Interviewer: An arginine projects from a helix beside a strand in our target, an SDR family oxidoreductase from Streptomyces.

The target sequence is: MSEQRVVLVTGGGTGIGAATARVLRTAGHQVVISGRRPEPLRRVAEETGALAHPSDVADPEAVRELVEATATAYGRLDGVVLNAGIGRGGAVGDTTAEDWEELIRTNLTGPFLLLRAAGGQQMRQR

The starting nanobody, numbered sequentially rather than by an antibody scheme, is: QVQLQQSGGGLVQAGGSLRLSCAASGRTFSNRTYGWFRQAPGKEREFVGGINLVWRDITYADSVRGRFTISRDDAKATVYLQMNSLKPEDTAVYYCATTALNPVLYKPSLFNIWGQGTQVTVSS

Folding the sequences together gives this model.
């Protein structure tokens, strides 16, 4: 019987992600935060004791590494908070194909890779 | 994946120096934390020092502070442990290890990739 959970929070260095990490840590859960920029992650990790993995959520190798390291350290992964994302404003005609591809990579591909990797770890936990 | 190849070590008289190397192979050297740990016969593995390549922090155990220095060579994907003013109490098998979780505290359980170990023997 344990109410402690192991939770990965993407985009955990700023904003809602950082606040989520703080709440989960205050509740006694283990938290791994990820994000592209290392300095915001450092501040949250030092403040809360969360572990930090600076990574691009759309990089399959980085995602695999993050999930495997988390499973090794704690033996479980109970949840993923999919908070990382980007937005681009402006007229549709001003959005380049490269801009669109980056939006898709960060907002859809990354979350899929994390869910795939986390689902695999949860099956191994059973 | 990342593999760690250790080198260095050996027998040295008290007061002497040795340099240990930990070469990382595979996809990434950076965005990780590397730790040096040691284990003397009949004792538990203990932290010696570590380097976080994300934030560029270096941490030492109190027992080695001022005598051991950790450095890196990015071109060779290698982390070094320079051990000076060696004492018989430093005799142990030394391990390098790495983790992508970048912990503030260097608990061995947080490290999922370990080098093979290198014997260091300091005679009086």
């Amino acid at each position: 019987m344990s109410e402690q959970r192991v939770v990965l929070v993407t985009g955990g260095g700023t904003g809602i992600g950082a606040a989520t990490a703080r709440v989960l840590r205050t509740a006694g859960h283990q938290v791994v935060i990820s994000g592209r920029r290392p300095e915001p992650l450092r501040r949250v990790a030092e403040e809360t004791g969360a572990l930090a993995h600076p990574s691009d959520v759309a990089d399959p190798e980085a995602v695999r590494e993050l999930v495997e390291a988390t499973a090794t350290a704690y033996g479980r992964l109970d949840g993923v908070v999919l908070n990382a994302g980007i937005g681009r404003g402006g007229a549709v005609g001003d959005t380049t194909a490269e801009d669109w591809e980056e939006l898709i990579r960060t907002n859809l591909t990354g979350p899929f890779l994390l869910l795939r990797a986390a689902g695999g770890q949860q099956m191994r936990q059973r | 994946q990342v593999q760690l190849q250790q080198s260095g070590g050996g027998l040295v008289q008290a007061g002497g120096s040795l340099r240990l190397s930990c070469a990382a192979s595979g996809r990434t050297f950076s965005n990780r934390t590397y730790g040096w740990f040691r284990q003397a016969p009949g004792k538990e593995r203990e932290f010696v020092g570590g380097i976080n390549l994300v934030w560029r922090d270096i941490t030492y155990a109190d027992s080695v502070r001022g005598r051991f220095t950790i450095s890196r060579d990015d071109a060779k994907a290698t982390v070094y442990l320079q051990m000076n003013s060696l004492k018989p109490e430093d005799t142990a098998v030394y391990y390098c290890a790495t983790t992508a979780l970048n912990p503030v505290l260097y608990k061995p359980s947080l490290f999922n990739i370990w080098g093979q170990g290198t014997q260091v023997t300091v005679s009086s």

How do they meet?

Designer: Every structure and binding outcome here is computed, not measured. That arginine, target Arg42, pairs with binder Asp57 and lies against binder Trp55, both in CDR2. CDR1 reaches target Glu61 and Glu65, while CDR3 covers the strand around target Leu51 and Ala52.

Interviewer: Would R32T/L101N tighten or loosen the grip?

Designer: Loosen it greatly, the prediction says. Binder Arg32 in CDR1 normally pairs with target Glu65, and Leu101 in CDR3 nestles against target Val32, Leu51, Ala69 and Thr70. The mutant has no reliable pose, and neither substitution can be blamed alone.

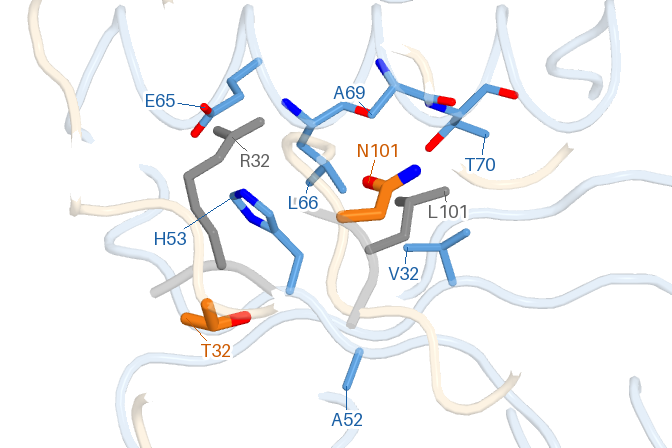
R32T/L101N is overlaid on the earlier pose near target Val32, Glu65 and Ala69, with old side chains gray, new ones orange and target residues blue. The close-ups each come from a single predicted structure, whose polar contacts are dashed; the description keeps to bonds found in a majority of the models.

Interviewer: Is R32P/L110F a better binder than the running best?

Designer: No, they are predicted to be on par. Proline gives up the salt bridge, while Phe110 in CDR3 meets target Gly49, Ala50 and Leu51 instead of Leu51 and Tyr74. The pose shifts, and new packing by binder Ala100 and Leu101 may offset losses that include the packing of Arg27 and Val54.

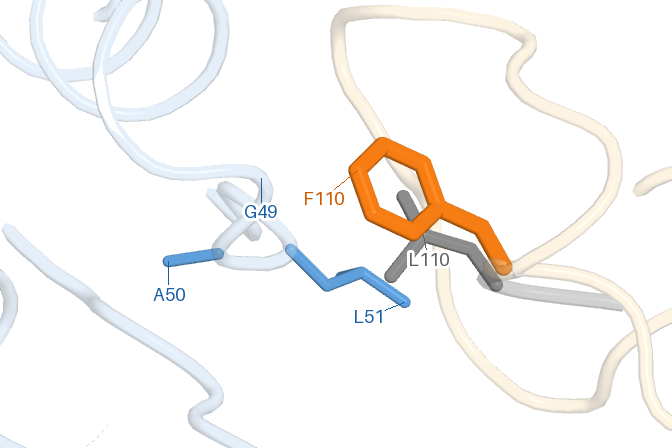
L110F appears beside target Gly49, Ala50 and Leu51, with the old binder overlaid on the new pose.

Interviewer: Is N31Q/D57H better, worse or the same?

Designer: Far worse in the prediction, with no dependable pose. Binder Asn31 in CDR1 only grazes target Pro54, while Asp57 pairs with target Arg42. Losing that charge pair might contribute, but the substitutions are not separated.

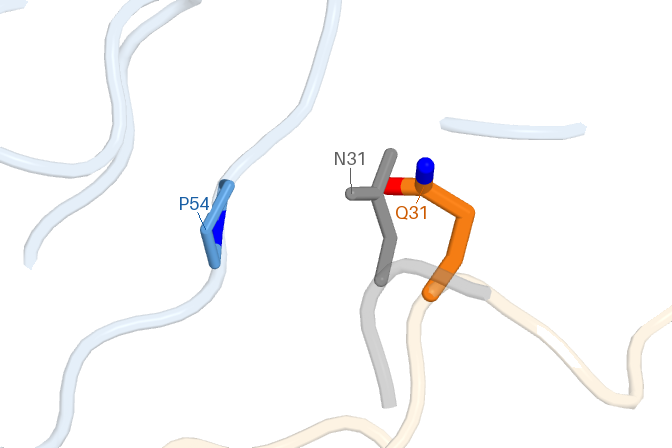
N31Q is shown beside target Pro54.

Interviewer: How would W55Y/L101S change engagement?

Designer: It weakens predicted engagement, leaving the pose uncertain. Binder Trp55 normally spans target Pro38, Arg42 and Ala52 and hydrogen-bonds to the Pro38 backbone. Both replacements are smaller, so probably bury less nonpolar surface.

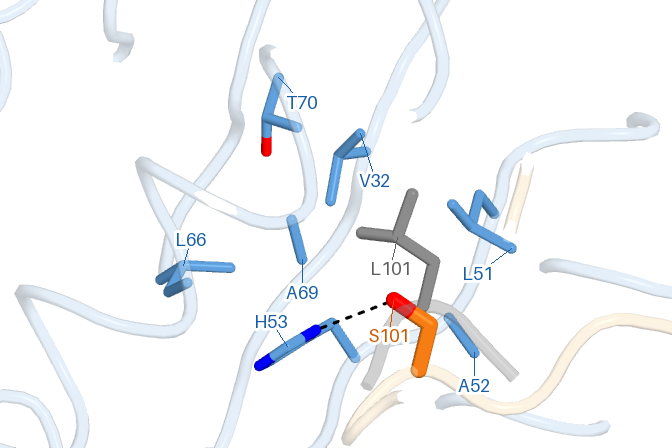
L101S is shown among target Val32, Leu51 and Ala69.

Interviewer: Is L101M a gain, a loss or neutral?

Designer: A predicted loss. Methionine keeps leucine's packing partners and adds target His53, but the backbone-to-backbone bond with target Ala52 passes to binder Asn102, and binder Arg27 stops packing against target Glu61. Leucine's shape may fit better than a flexible, unbranched chain.

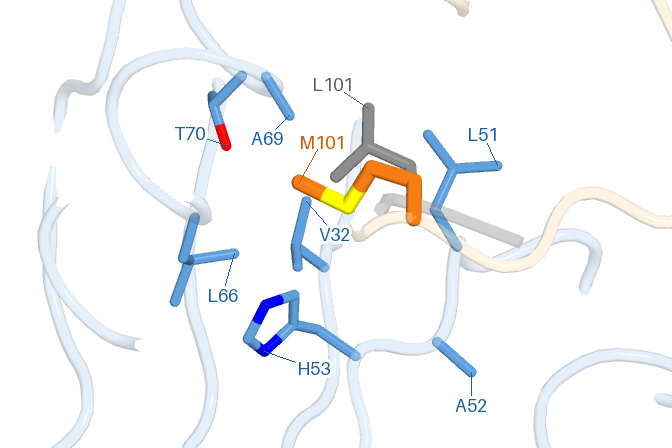
L101M is shown among target Val32, Leu51 and His53.

Interviewer: Would L110Y tighten or loosen the grip?

Designer: Tighten it, by prediction, so this becomes the running best. Tyrosine meets target Leu51 and Tyr74 just as leucine does. Binder Leu101 gains target His53, while binder Arg27 eases off target Glu61. The ring may cover this patch better, though the unchanged partners leave that unproven.

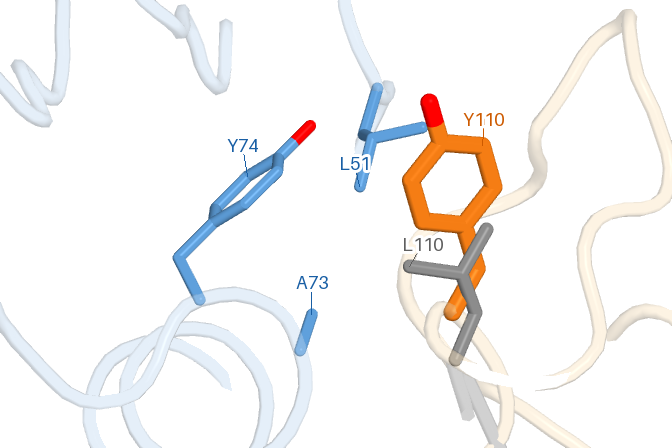
L110Y is shown beside target Leu51, Ala73 and Tyr74.

Interviewer: With Tyr110 carried forward, is L101N/S109T a better binder?

Designer: No, it is predicted to be poorer. Asn101 hydrogen-bonds to target His53 and the Ala69 backbone, which may not repay burying an amide among nonpolar neighbours. Binder position 109, in CDR3, only brushes target Ala73 with either side chain.

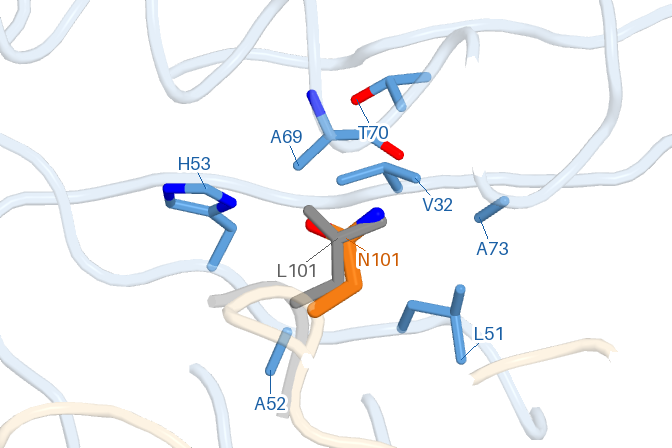
L101N is shown among target Leu51, His53 and Ala69.

Interviewer: Is W55D/P103L better, worse or the same?

Designer: Far worse, as computed, and no trustworthy pose emerges. Aspartate removes the large ring lying against target Pro38, Leu41, Arg42 and Ala52. Binder Pro103 in CDR3 hardly reaches target Leu51, but could shape the loop, so either substitution may be responsible.

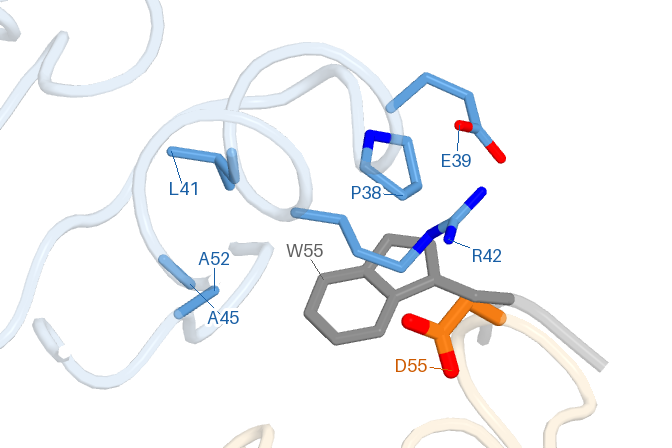
W55D is shown among target Pro38, Leu41 and Arg42.

Interviewer: How would R32Y change engagement?

Designer: It weakens modelled engagement. Tyrosine trades the salt bridge with target Glu65 for a glancing touch on Thr72, and binder Val54, Trp55 and Ala100 each lose packing. The charge pair probably supports this pose, although the earlier proline mutant manages without it in a shifted one.

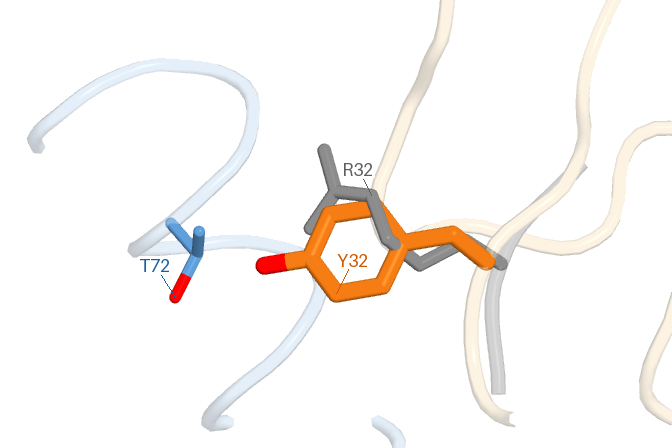
R32Y appears near target Thr72, with the old binder overlaid on the new pose.

Interviewer: Is A100V/Y110R a gain, a loss or neutral?

Designer: A computed loss. Val100 in CDR3 keeps target Glu65 and adds packing and a backbone hydrogen bond to His53. Arg110 keeps target Tyr74 and bonds to the Ala73 backbone, but leaves Leu51. Binder Trp55, Leu101 and Val104 also shed contacts, so lost packing may outweigh the new bonds.

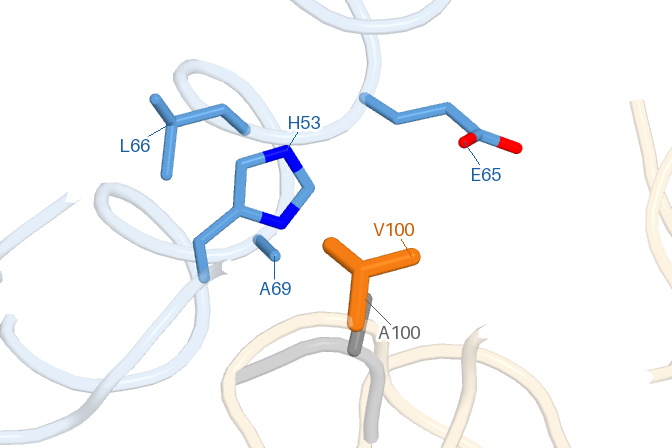
A100V is shown beside target His53 and Glu65.

Interviewer: Would P103I tighten or loosen the grip?

Designer: Loosen it sharply, according to the prediction, with no convincing pose. Proline's faint contact with target Leu51 cannot explain that. I infer that its ring, which restricts the backbone, holds CDR3 in a useful shape.

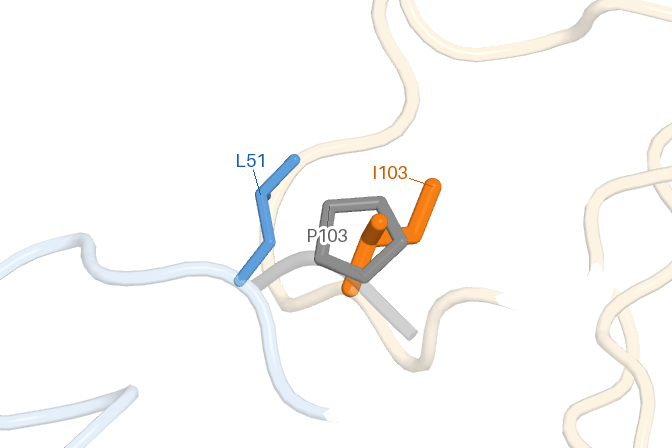
P103I is shown beside target Leu51.

Interviewer: Is R27S/P103A a better binder than the running best?

Designer: No, it is expected to be much poorer. Ser27 in CDR1 loses a marginal contact with target Glu61, while Ala103 still skims target Leu51. Binder Leu101's backbone bond with target Ala52 passes to Asn102, and binder Trp55 and Ala100 lose packing. Altered loop shape is plausible, though P103A is not isolated.

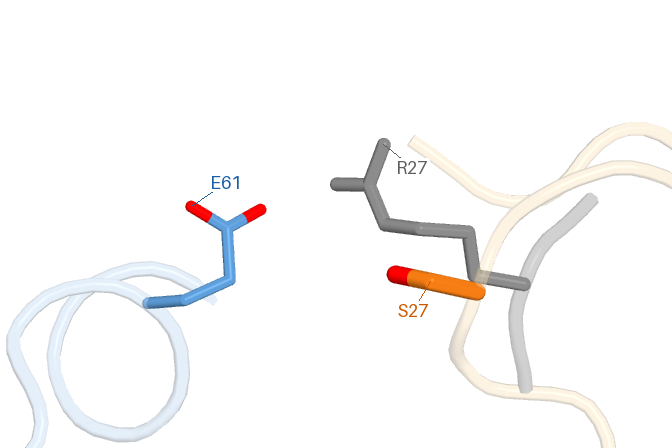
R27S is shown near target Glu61.

Interviewer: Is V104W better, worse or the same?

Designer: Worse, as modelled. Binder Val104 in CDR3 rests on Ala45 and Glu46 of a target helix, whereas tryptophan keeps only Glu46. It may be too bulky to settle there.

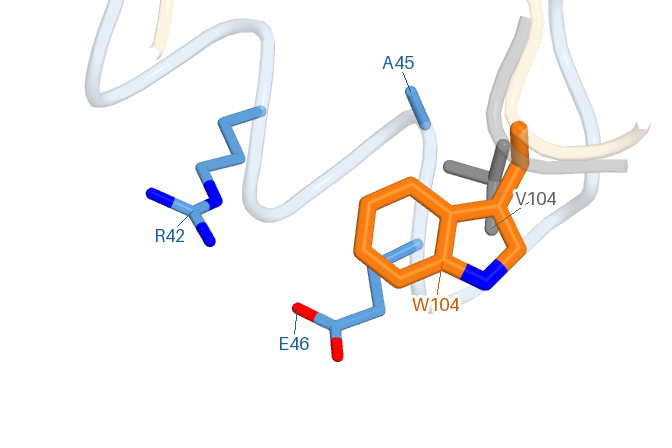
V104W is shown beside target Arg42, Ala45 and Glu46.

Interviewer: How would L101I/S109E change engagement?

Designer: It weakens predicted engagement. Ile101 retains target Val32, Leu51 and Ala69 but loses His53 and its own bond to Ala52. Glu109, like serine, scarcely reaches the target. Branching nearer the backbone may suit position 101 poorly, though the added charge could also matter.

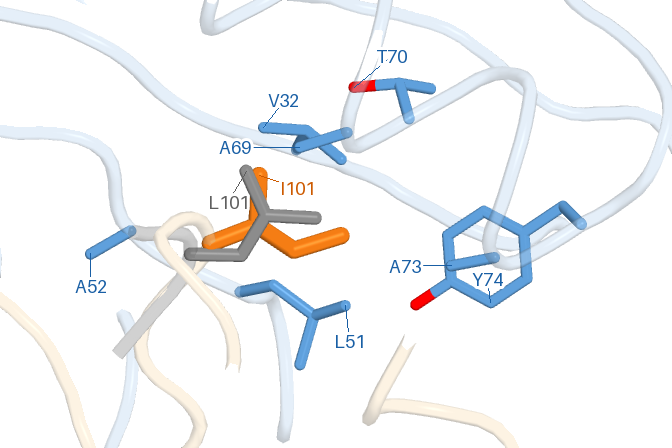
L101I is shown among target Val32, Leu51 and Ala69.

Interviewer: Is T28P a gain, a loss or neutral?

Designer: Neutral in the prediction, so it is not carried forward. Neither residue at this CDR1 position makes lasting contact with the target, and the loop seems to tolerate proline.

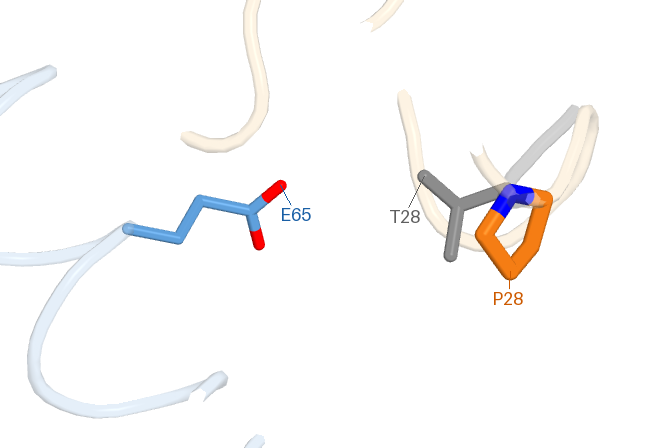
T28P is shown with target Glu65.

Interviewer: Would N102L/V104L tighten or loosen the grip?

Designer: Tighten it, as computed, and both join Tyr110 in the running best. In CDR3, Asn102 hydrogen-bonds to the backbone of target Ala52. Leu102 bonds there through its own backbone and also packs against target Ala52 and Pro54, while Leu104 keeps valine's partners. Binder Leu101 loses target Val32 and its Ala52 bond, and Tyr110 exchanges target Tyr74 for Ala73. Added nonpolar contact along the strand may explain the gain.

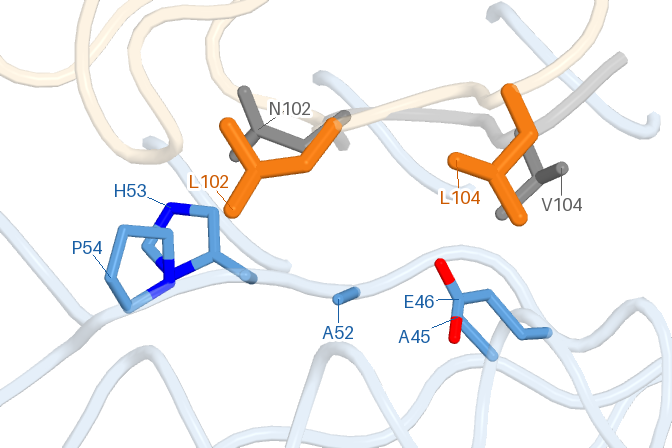
N102L/V104L is shown beside target Ala45, Glu46, Ala52 and Pro54.

Interviewer: Is the L102N version of that running best a better binder?

Designer: No, it is predicted to be poorer. Asparagine contacts target His53 instead of Ala52 and Pro54, and binder Tyr110 loses target Ala73. Because Leu104 stays, this isolates a benefit of Leu102.

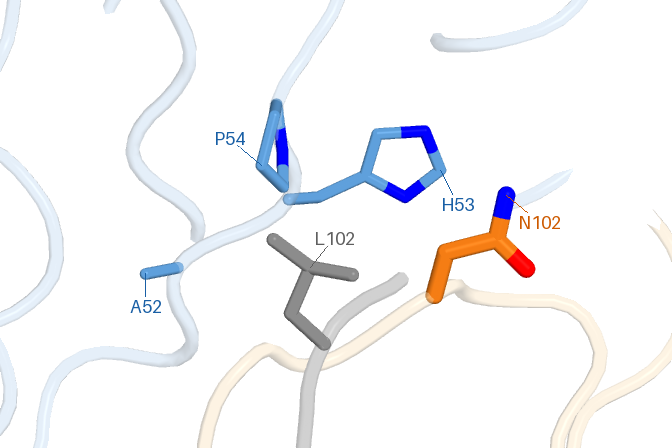
L102N is shown beside target Ala52, His53 and Pro54.

Interviewer: Is D57I better, worse or the same?

Designer: About the same by prediction, so Asp57 stays. Isoleucine loses the salt bridge with target Arg42 and finds no stable partner, while the binder adopts a different pose. The bridge therefore seems dispensable in that arrangement.

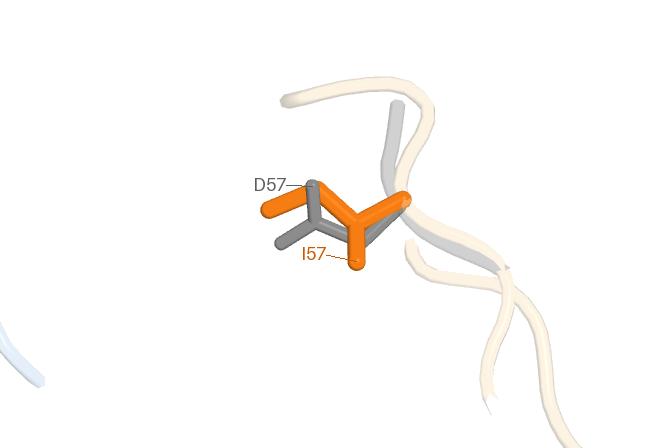
D57I appears with the old binder overlaid on the new pose and no target residue close enough to draw.

Interviewer: Which design is best overall?

Designer: The one carrying N102L/V104L/L110Y. It is predicted to bind far better than the start, with moderate confidence in the modelled interface.

Its sequence is: QVQLQQSGGGLVQAGGSLRLSCAASGRTFSNRTYGWFRQAPGKEREFVGGINLVWRDITYADSVRGRFTISRDDAKATVYLQMNSLKPEDTAVYYCATTALLPLLYKPSYFNIWGQGTQVTVSS

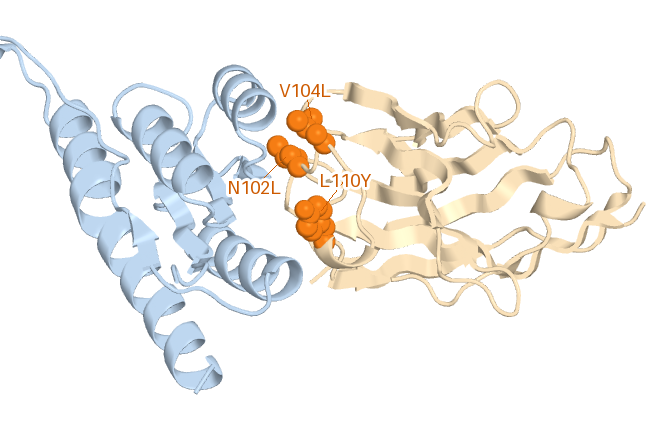
The whole final complex shows the target in pale blue, the binder in pale orange and the N102L/V104L/L110Y side chains as orange spheres.

Interviewer: What does this target want from a binder?

Designer: The predictions favor nonpolar cover over the target strand from Leu51 to Pro54, supplied by binder Leu101, Leu102 and Tyr110, with a backbone hydrogen bond to target Ala52. They favor proline at binder position 103, probably for loop shape, and a modest aliphatic side chain at 104 against target Ala45 and Glu46. Binder Trp55 supplies a broad ring against the helix around target Pro38, though no mutant changes it alone.

Around that core, binder Arg27, Arg32 and Asp57 pair with target Asp59, Glu65 and Arg42, respectively, although other poses can do without the latter two bridges. The predictions argue against replacing binder Pro103, putting polar or differently shaped side chains at 101, returning 102 to asparagine, or placing tyrosine at 32 or tryptophan at 104.